Engineer: The nanobody covers a mostly helical face, plus an adjoining loop, of a bacterial lasso peptide biosynthesis PqqD family chaperone.

The target is: MDGEKVMLNIEKGKYYNLGELGGSIWDLMIEPITFDQLVNKLLTQYDVDKEVCVVQVTDFLTQLNDEGLMKIVDNRNS

The starting nanobody is: DVQLQASGGGSVQAGGSLRLSCVASQNIFSLAGMGWYRQVPGSQRERVALIHDDVTHLAGSVEGRFTISRDNAKNSIYLQMNNLKPEDSAVYYCRAISYTSYWGQGTQVTVSS

In silico complex, binder last:
């Protein structure tokens, strides 16, 4: 189901459009992970072009940072 | 912490070229995605170029005119801007995005018709 958008409820009552890989990115971020590691793991799990993967990871992280949601990620990693 | 220093802006006539540079205080290229953004007054910053590893991506509005590149030895990324148009006038910022987002100081690009 390549190309499907993923909507996530990151905080109660809010839904975010996180791209086709967003759910998987969110799950991989349960543990500390670098940008390079995240891209490499996604390329192992999905038949997706590297450019598409890099763009979607960047968009996901940008949205989390710009919305002030990265603190939720930190809580999951503790 | 990590600091990004953007430079290379200036004033040019339409059709001209400029090259922007962004140097990082330390090597973060495996840790973060790197990109160039621009902002006109009253608008949100928009991404015009992205680079990670051997992958580059350009916004449609600048594709074919701009090129993003990097030099790992100098901890730097570059934006080569050719065939500049008045609508390219903006403050340009470099950004590193990971768990934390780092922004460079802006560098002004002004394109006169």
């Amino acid at each position: 189901m390549d190309g499907e958008k993923v909507m996530l409820n990151i905080e109660k009552g809010k839904y975010y459009n996180l791209g086709e890989l967003g759910g998987s990115i969110w799950d991989l971020m349960i543990e500390p992970i670098t940008f390079d590691q995240l891209v490499n793991k996604l390329l192992t799990q999905y038949d997706v072009d590297k450019e598409v993967c890099v763009v979607q990871v960047t968009d996901f992280l940008t949205q989390l940072n710009d919305e002030g949601l990265m603190k939720i990620v930190d809580n999951r990693n503790s | 912490d990590v600091q990004l220093q953007a430079s290379g802006g200036g004033s040019v006539q339409a059709g001209g070229s400029l090259r922007l540079s962004c140097v990082a205080s330390q090597n973060i290229f495996s840790l973060a995605g790197m990109g160039w953004y621009r902002q006109v007054p009253g608008s949100q910053r928009e991404r015009v170029a992205l680079i990670h590893d051997d992958v580059t991506h350009l916004a449609g509005s600048v594709e074919g005119r701009f090129t993003i590149s990097r030099d790992n030895a100098k901890n730097s990324i570059y934006l080569q801007m050719n065939n500049l148009k008045p609508e390219d006038s903006a403050v340009y910022y470099c950004r590193a995005i990971s768990y934390t987002s780092y922004w460079g100081q802006g560098t002004q690009v002004t394109v006169s018709s």

How do they meet?

Analyst: The binder's CDR2 lies along the target's Lys50 to Thr58, CDR3 reaches the area around Asn65 and Met70, and CDR1 touches Thr34 and Asp36. Numbering runs sequentially along each chain, without an antibody scheme. All structures and outcomes here are computed, not measured.

Engineer: The first round is Tyr99→Pro, in the binder's CDR3. What happens?

Analyst: It is predicted to strengthen binding, and becomes the current lead. Tyrosine lies against the target's Met29, Ile33, Met70 and Val73 and hydrogen-bonds to the Ile33 backbone. Proline keeps both methionines, adds Leu61 and makes a backbone hydrogen bond to Asn65, replacing one from the binder's Ser98. Its compact ring may suit this nonpolar patch while steadying the loop.

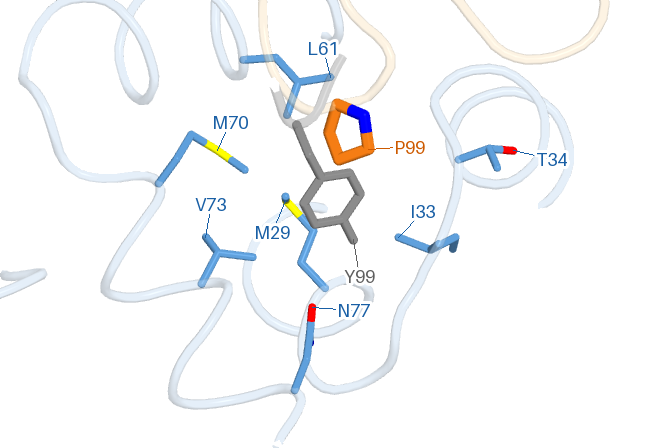
Tyr99→Pro near the target's Met29, Leu61 and Met70, with the old side chain gray, the new one orange and target residues blue. Dashes in these pictures mark polar contacts in a single prediction; the discussion ignores those that don't recur across predictions.

Engineer: What about Gly33→Thr in CDR1 with Thr56→Lys in CDR2?

Analyst: The pair is predicted to weaken binding greatly. Threonine presses on the target's Phe35, which glycine only grazes, while position 56 stays marginal to Glu51. The binder's Leu31 loses its backbone hydrogen bond to Phe35, and its Arg95 loses a salt bridge to Asp66. This round cannot separate the two changes.

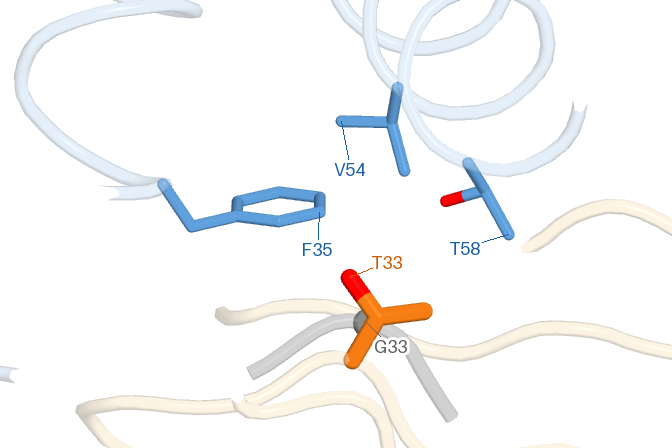
Gly33→Thr beside the target's Phe35, Val54 and Thr58.

Engineer: And Asp54→Glu, in CDR2?

Analyst: Predicted binding is essentially unchanged, so the current lead stays. Both acids form a salt bridge with the target's Lys50, and glutamate's added packing there brings no evident gain.

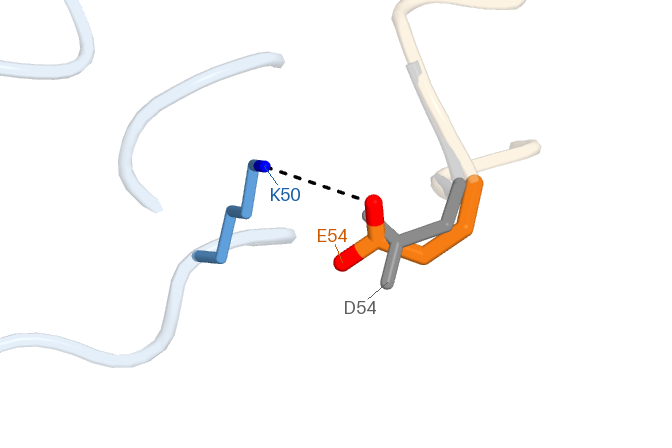
Asp54→Glu beside the target's Lys50.

Engineer: Suppose Asp54→Trp comes with Pro99→Ile?

Analyst: Together they are predicted to weaken binding sharply. Tryptophan gives up the salt bridge to the target's Lys50 and finds no stable partner. Isoleucine keeps proline's contacts, though the binder's Leu31 and Ser101 lose backbone hydrogen bonds. The missing charge or a looser loop could be responsible.

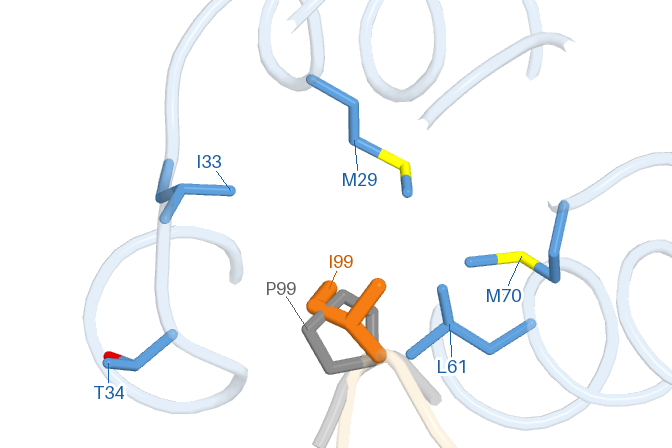
Pro99→Ile among the target's Met29, Leu61 and Met70.

Engineer: How does Leu50→Tyr fare in CDR2?

Analyst: It is predicted to weaken binding severely, and the binder has no reliable placement. Leucine nestles against the target's Val54, Val55 and Thr58, where a long aromatic side chain probably lacks room.

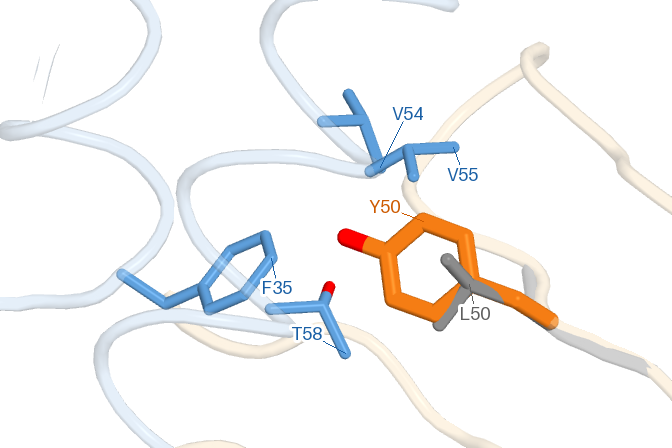
Leu50→Tyr laid onto the earlier pose, near the target's Val54, Val55 and Thr58.

Engineer: Next are Leu31→Ile in CDR1 and Ser101→Gly in CDR3.

Analyst: These are predicted to weaken binding. Isoleucine keeps the backbone bond to the target's Phe35, adds one to Asp36 and touches Thr34. Glycine, however, loses serine's packing and backbone bond with Asn65, and the binder's Pro99 loses its bond there too. Losing hold of Asn65 may outweigh the gains, though neither change is isolated.

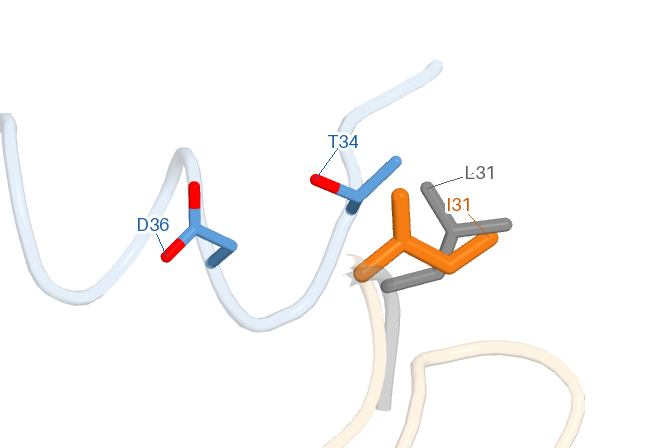
Leu31→Ile beside the target's Thr34 and Asp36.

Engineer: What does Gly33→Thr do alone?

Analyst: By itself it is predicted to weaken binding greatly. Threonine again meets the target's Phe35, while the binder's Val55 leaves the target's Val54 and its Arg95 trades Asp66 for Thr62. I infer that glycine leaves room for close approach, and threonine nudges the binder out of position.

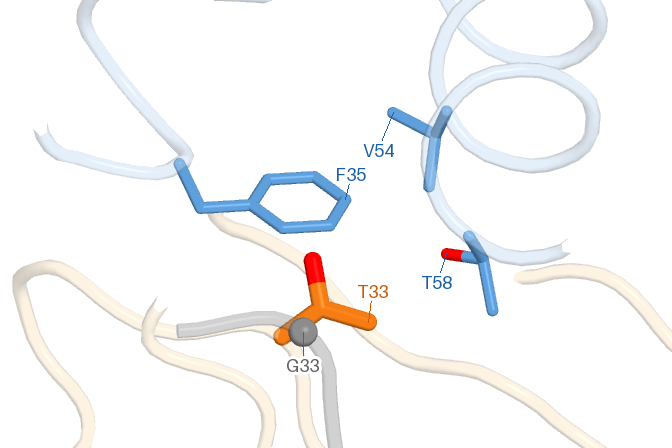
Gly33→Thr near the target's Phe35, Val54 and Thr58.

Engineer: And Thr100→Tyr, in CDR3?

Analyst: This change is predicted to strengthen binding and joins Pro99 in the current lead. Threonine only brushes the target's Asn65 and Met70. Tyrosine reaches far enough to rest on Met70 and Asp74 and hydrogen-bond to Asp74, a plausible match for a ring with a polar tip. The binder's Ser98 also gains a bond to the target's Phe35 backbone, while its His57 loses one to Glu51.

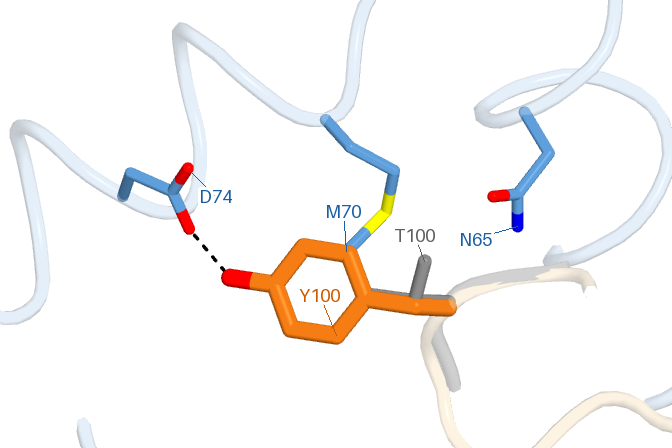
Thr100→Tyr with the target's Asn65, Met70 and Asp74.

Engineer: What is Gly33→Thr like on this background?

Analyst: Once more, it is predicted to weaken binding a great deal. The added contact with the target's Phe35 comes with the same losses at its Val54 and Asp66, so Tyr100 apparently cannot offset the crowding.

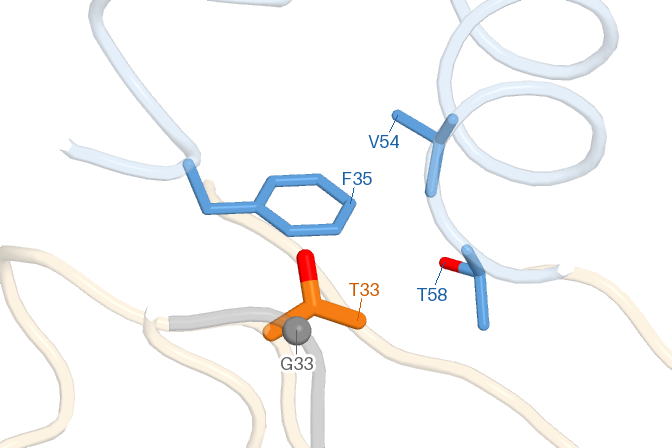
Gly33→Thr against the target's Phe35, with Val54 and Thr58.

Engineer: How about Ile97→Gln, in CDR3?

Analyst: Glutamine is predicted to weaken binding. Isoleucine sits against the target's Leu61 and Thr62, whereas glutamine shifts to Phe35 and Thr58, hydrogen-bonding to the latter. The binder's Ser98 also loses its bond to Phe35. The new polar bonds seem a poor exchange for nonpolar packing.

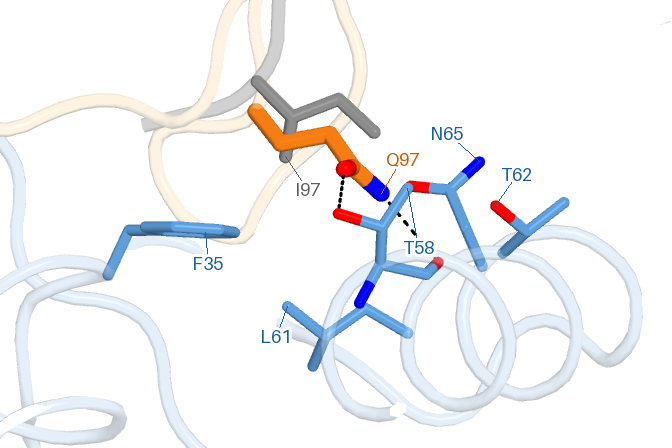
Ile97→Gln among the target's Phe35, Thr58, Leu61 and Thr62.

Engineer: What follows from Tyr100→Phe?

Analyst: Removing the hydroxyl is predicted to weaken binding markedly. The ring leaves the target's Met70 and Asp74 for Ile72, and the binder's Ser98 loses its bond to Phe35. That suggests the hydrogen bond to Asp74 holds the ring in place.

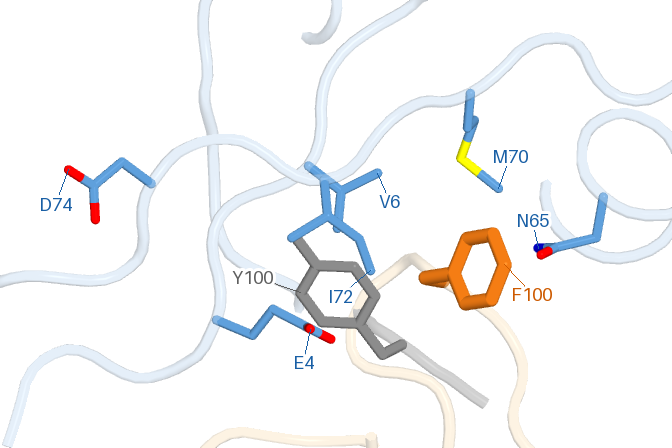
Tyr100→Phe near the target's Met70, Ile72 and Asp74.

Engineer: Take Ala32→Leu in CDR1 together with Asp54→Glu.

Analyst: The combination is predicted to weaken binding drastically, leaving the binder's position uncertain. Alanine just skims the target's Phe35, and aspartate pairs with Lys50. Since glutamate alone was neutral earlier, leucine's bulk is the likelier cause.

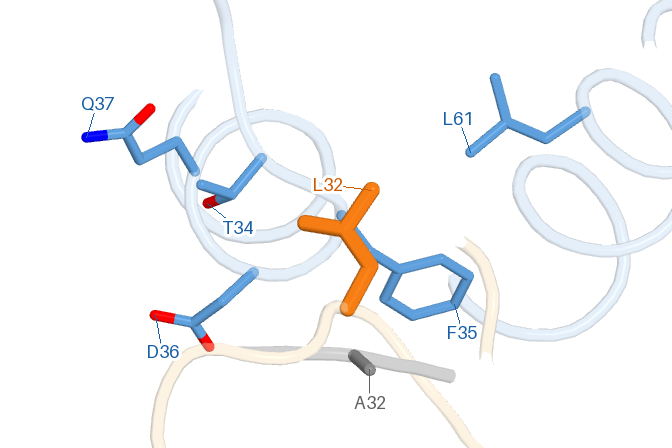
Ala32→Leu laid onto the earlier pose, near the target's Thr34, Phe35 and Asp36.

Engineer: And Pro99→Ser with Tyr100→Ile?

Analyst: They are predicted to weaken binding by a wide margin. Serine hardly reaches the target's Met29 and Met70, and isoleucine hardly reaches Asn65 and Met70. The close packing and the hydrogen bonds to Asn65 and Asp74 disappear, so both changes may contribute.

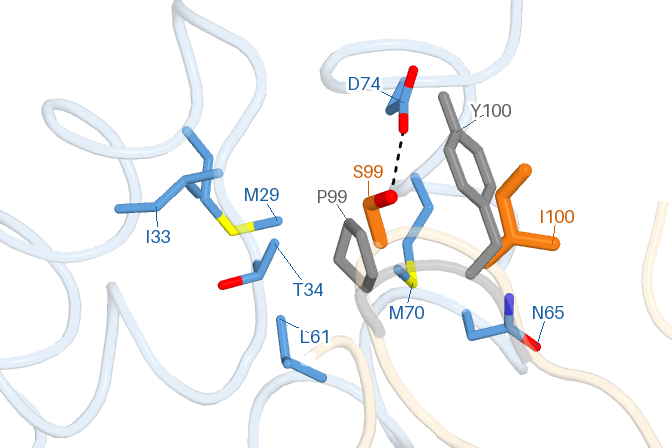
Pro99→Ser and Tyr100→Ile near the target's Met29, Asn65, Met70 and Asp74.

Engineer: What does Tyr100→Arg give?

Analyst: Arginine is predicted to weaken binding substantially. Despite its positive charge, it forms no salt bridge with the target's Asp74. Like phenylalanine, it leaves Met70 and Asp74 for Ile72, so this site seems to need ring and hydroxyl together.

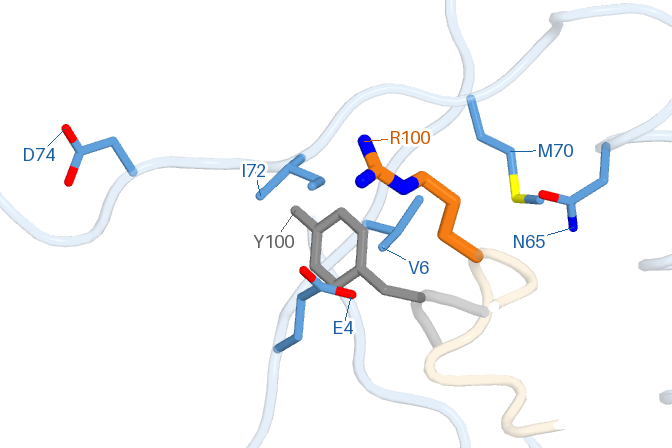
Tyr100→Arg near the target's Met70, Ile72 and Asp74.

Engineer: Now Leu50→Tyr with Asp54→Glu?

Analyst: This pairing is predicted to weaken binding severely. No dependable pose remains, whereas the current lead has leucine on the target's Thr58 and aspartate on Lys50. The earlier single changes point to tyrosine.

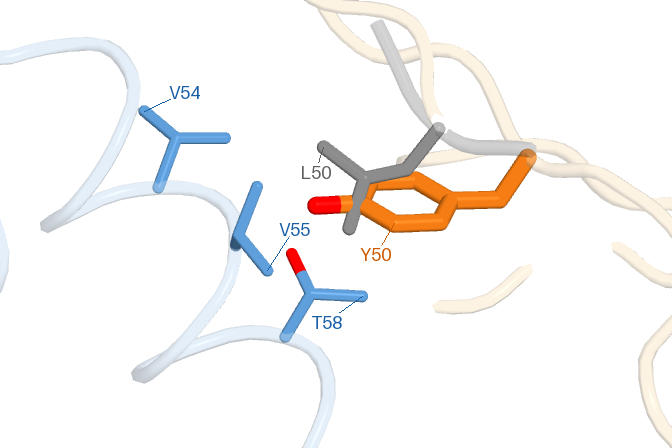
Leu50→Tyr near the target's Val54, Val55 and Thr58.

Engineer: What about Arg95→His and Ser98→Thr, both in CDR3?

Analyst: The two are predicted to strengthen binding, and both enter the current lead. Histidine rests on the target's Thr62, giving up arginine's salt bridge to Asp66. Serine's hydrogen bond to the Phe35 backbone becomes a backbone-to-backbone bond with threonine. The binder's Ile97 moves from Thr62 to Phe35, and its His57 regains the bond to Glu51. The loop may sit better, but neither change can take the credit alone.

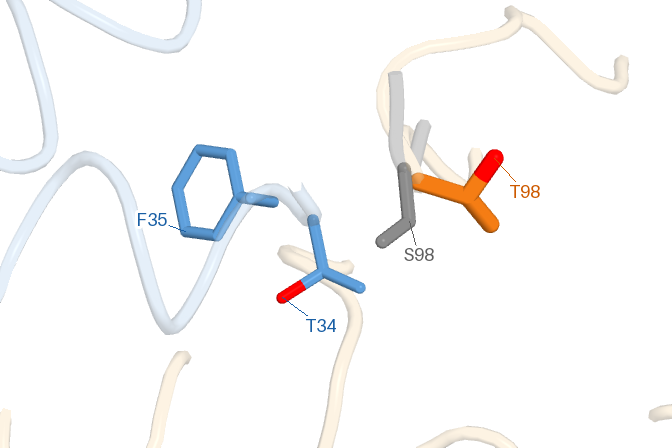
Ser98→Thr beside the target's Thr34 and Phe35.

Engineer: And His52→Arg in CDR2 with Ile97→Ala?

Analyst: These are predicted to weaken binding heavily, with no trustworthy placement. Histidine fits against the target's Phe35, Asp36 and Val54 and hydrogen-bonds to Asp36, while isoleucine covers Phe35 and Leu61. Arginine may be too long, alanine too small, or both.

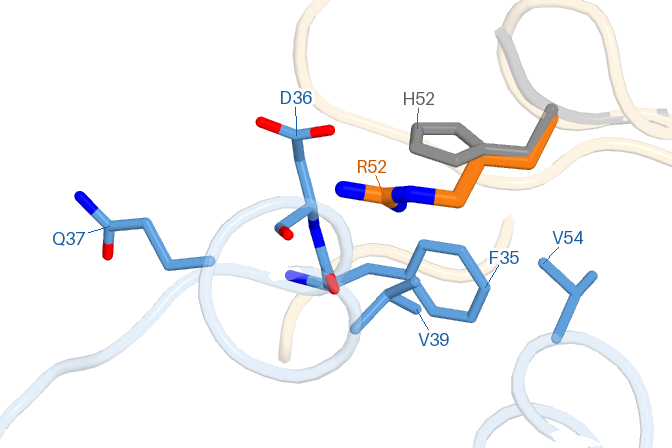
His52→Arg laid onto the earlier pose, near the target's Phe35, Asp36 and Val54.

Engineer: How does Asp54→Glu fare here?

Analyst: Predicted binding stays about level, and aspartate remains. Glutamate keeps the salt bridge to the target's Lys50. The binder's Asp53 loses its own, while its Val55 regains contact with the target's Val54.

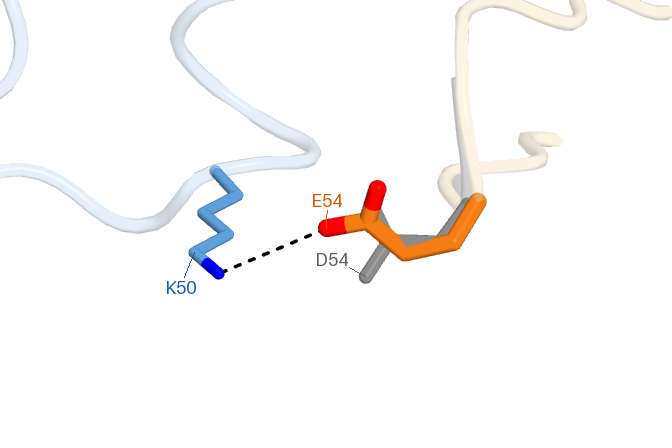
Asp54→Glu facing the target's Lys50.

Engineer: Which design comes out best overall?

Analyst: The one carrying Arg95→His, Ser98→Thr, Tyr99→Pro and Thr100→Tyr. It is predicted to bind far more strongly than the start, with a confidently modelled interface.

Its sequence is: DVQLQASGGGSVQAGGSLRLSCVASQNIFSLAGMGWYRQVPGSQRERVALIHDDVTHLAGSVEGRFTISRDNAKNSIYLQMNNLKPEDSAVYYCHAITPYSYWGQGTQVTVSS

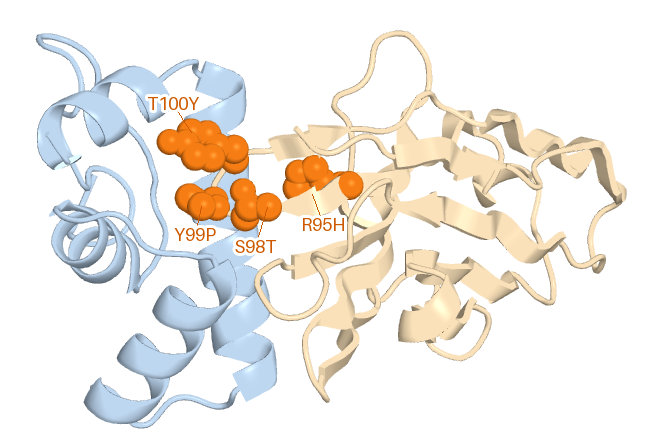
The final complex, with the target pale blue, the binder pale orange and side chains that differ from the start as orange spheres.

Engineer: So what does this target want from a binder?

Analyst: In CDR3, the predictions favor nonpolar Ile97 against the target's Phe35 and Leu61, compact Pro99 on Leu61 and Met70, and Tyr100 with its hydroxyl bonded to Asp74. His95 and Thr98 are favored as a pair, so the salt bridge to the target's Asp66 appears dispensable. Backbone hydrogen bonds run from the binder's Leu31 and Thr98 to the target's Phe35, and from its Pro99 and Ser101 to Asn65.

In CDR2, they favor keeping Leu50 against the target's helix, His52 by its Asp36, and either acid at binder position 54 facing Lys50. The binder's framework Arg47 and its His57 pair with the target's Asp59 and Glu51, though no round varies them.

The predictions argue against added bulk at binder positions 33 and 50, and probably 32, against polar glutamine at 97, and against phenylalanine or arginine in place of Tyr100.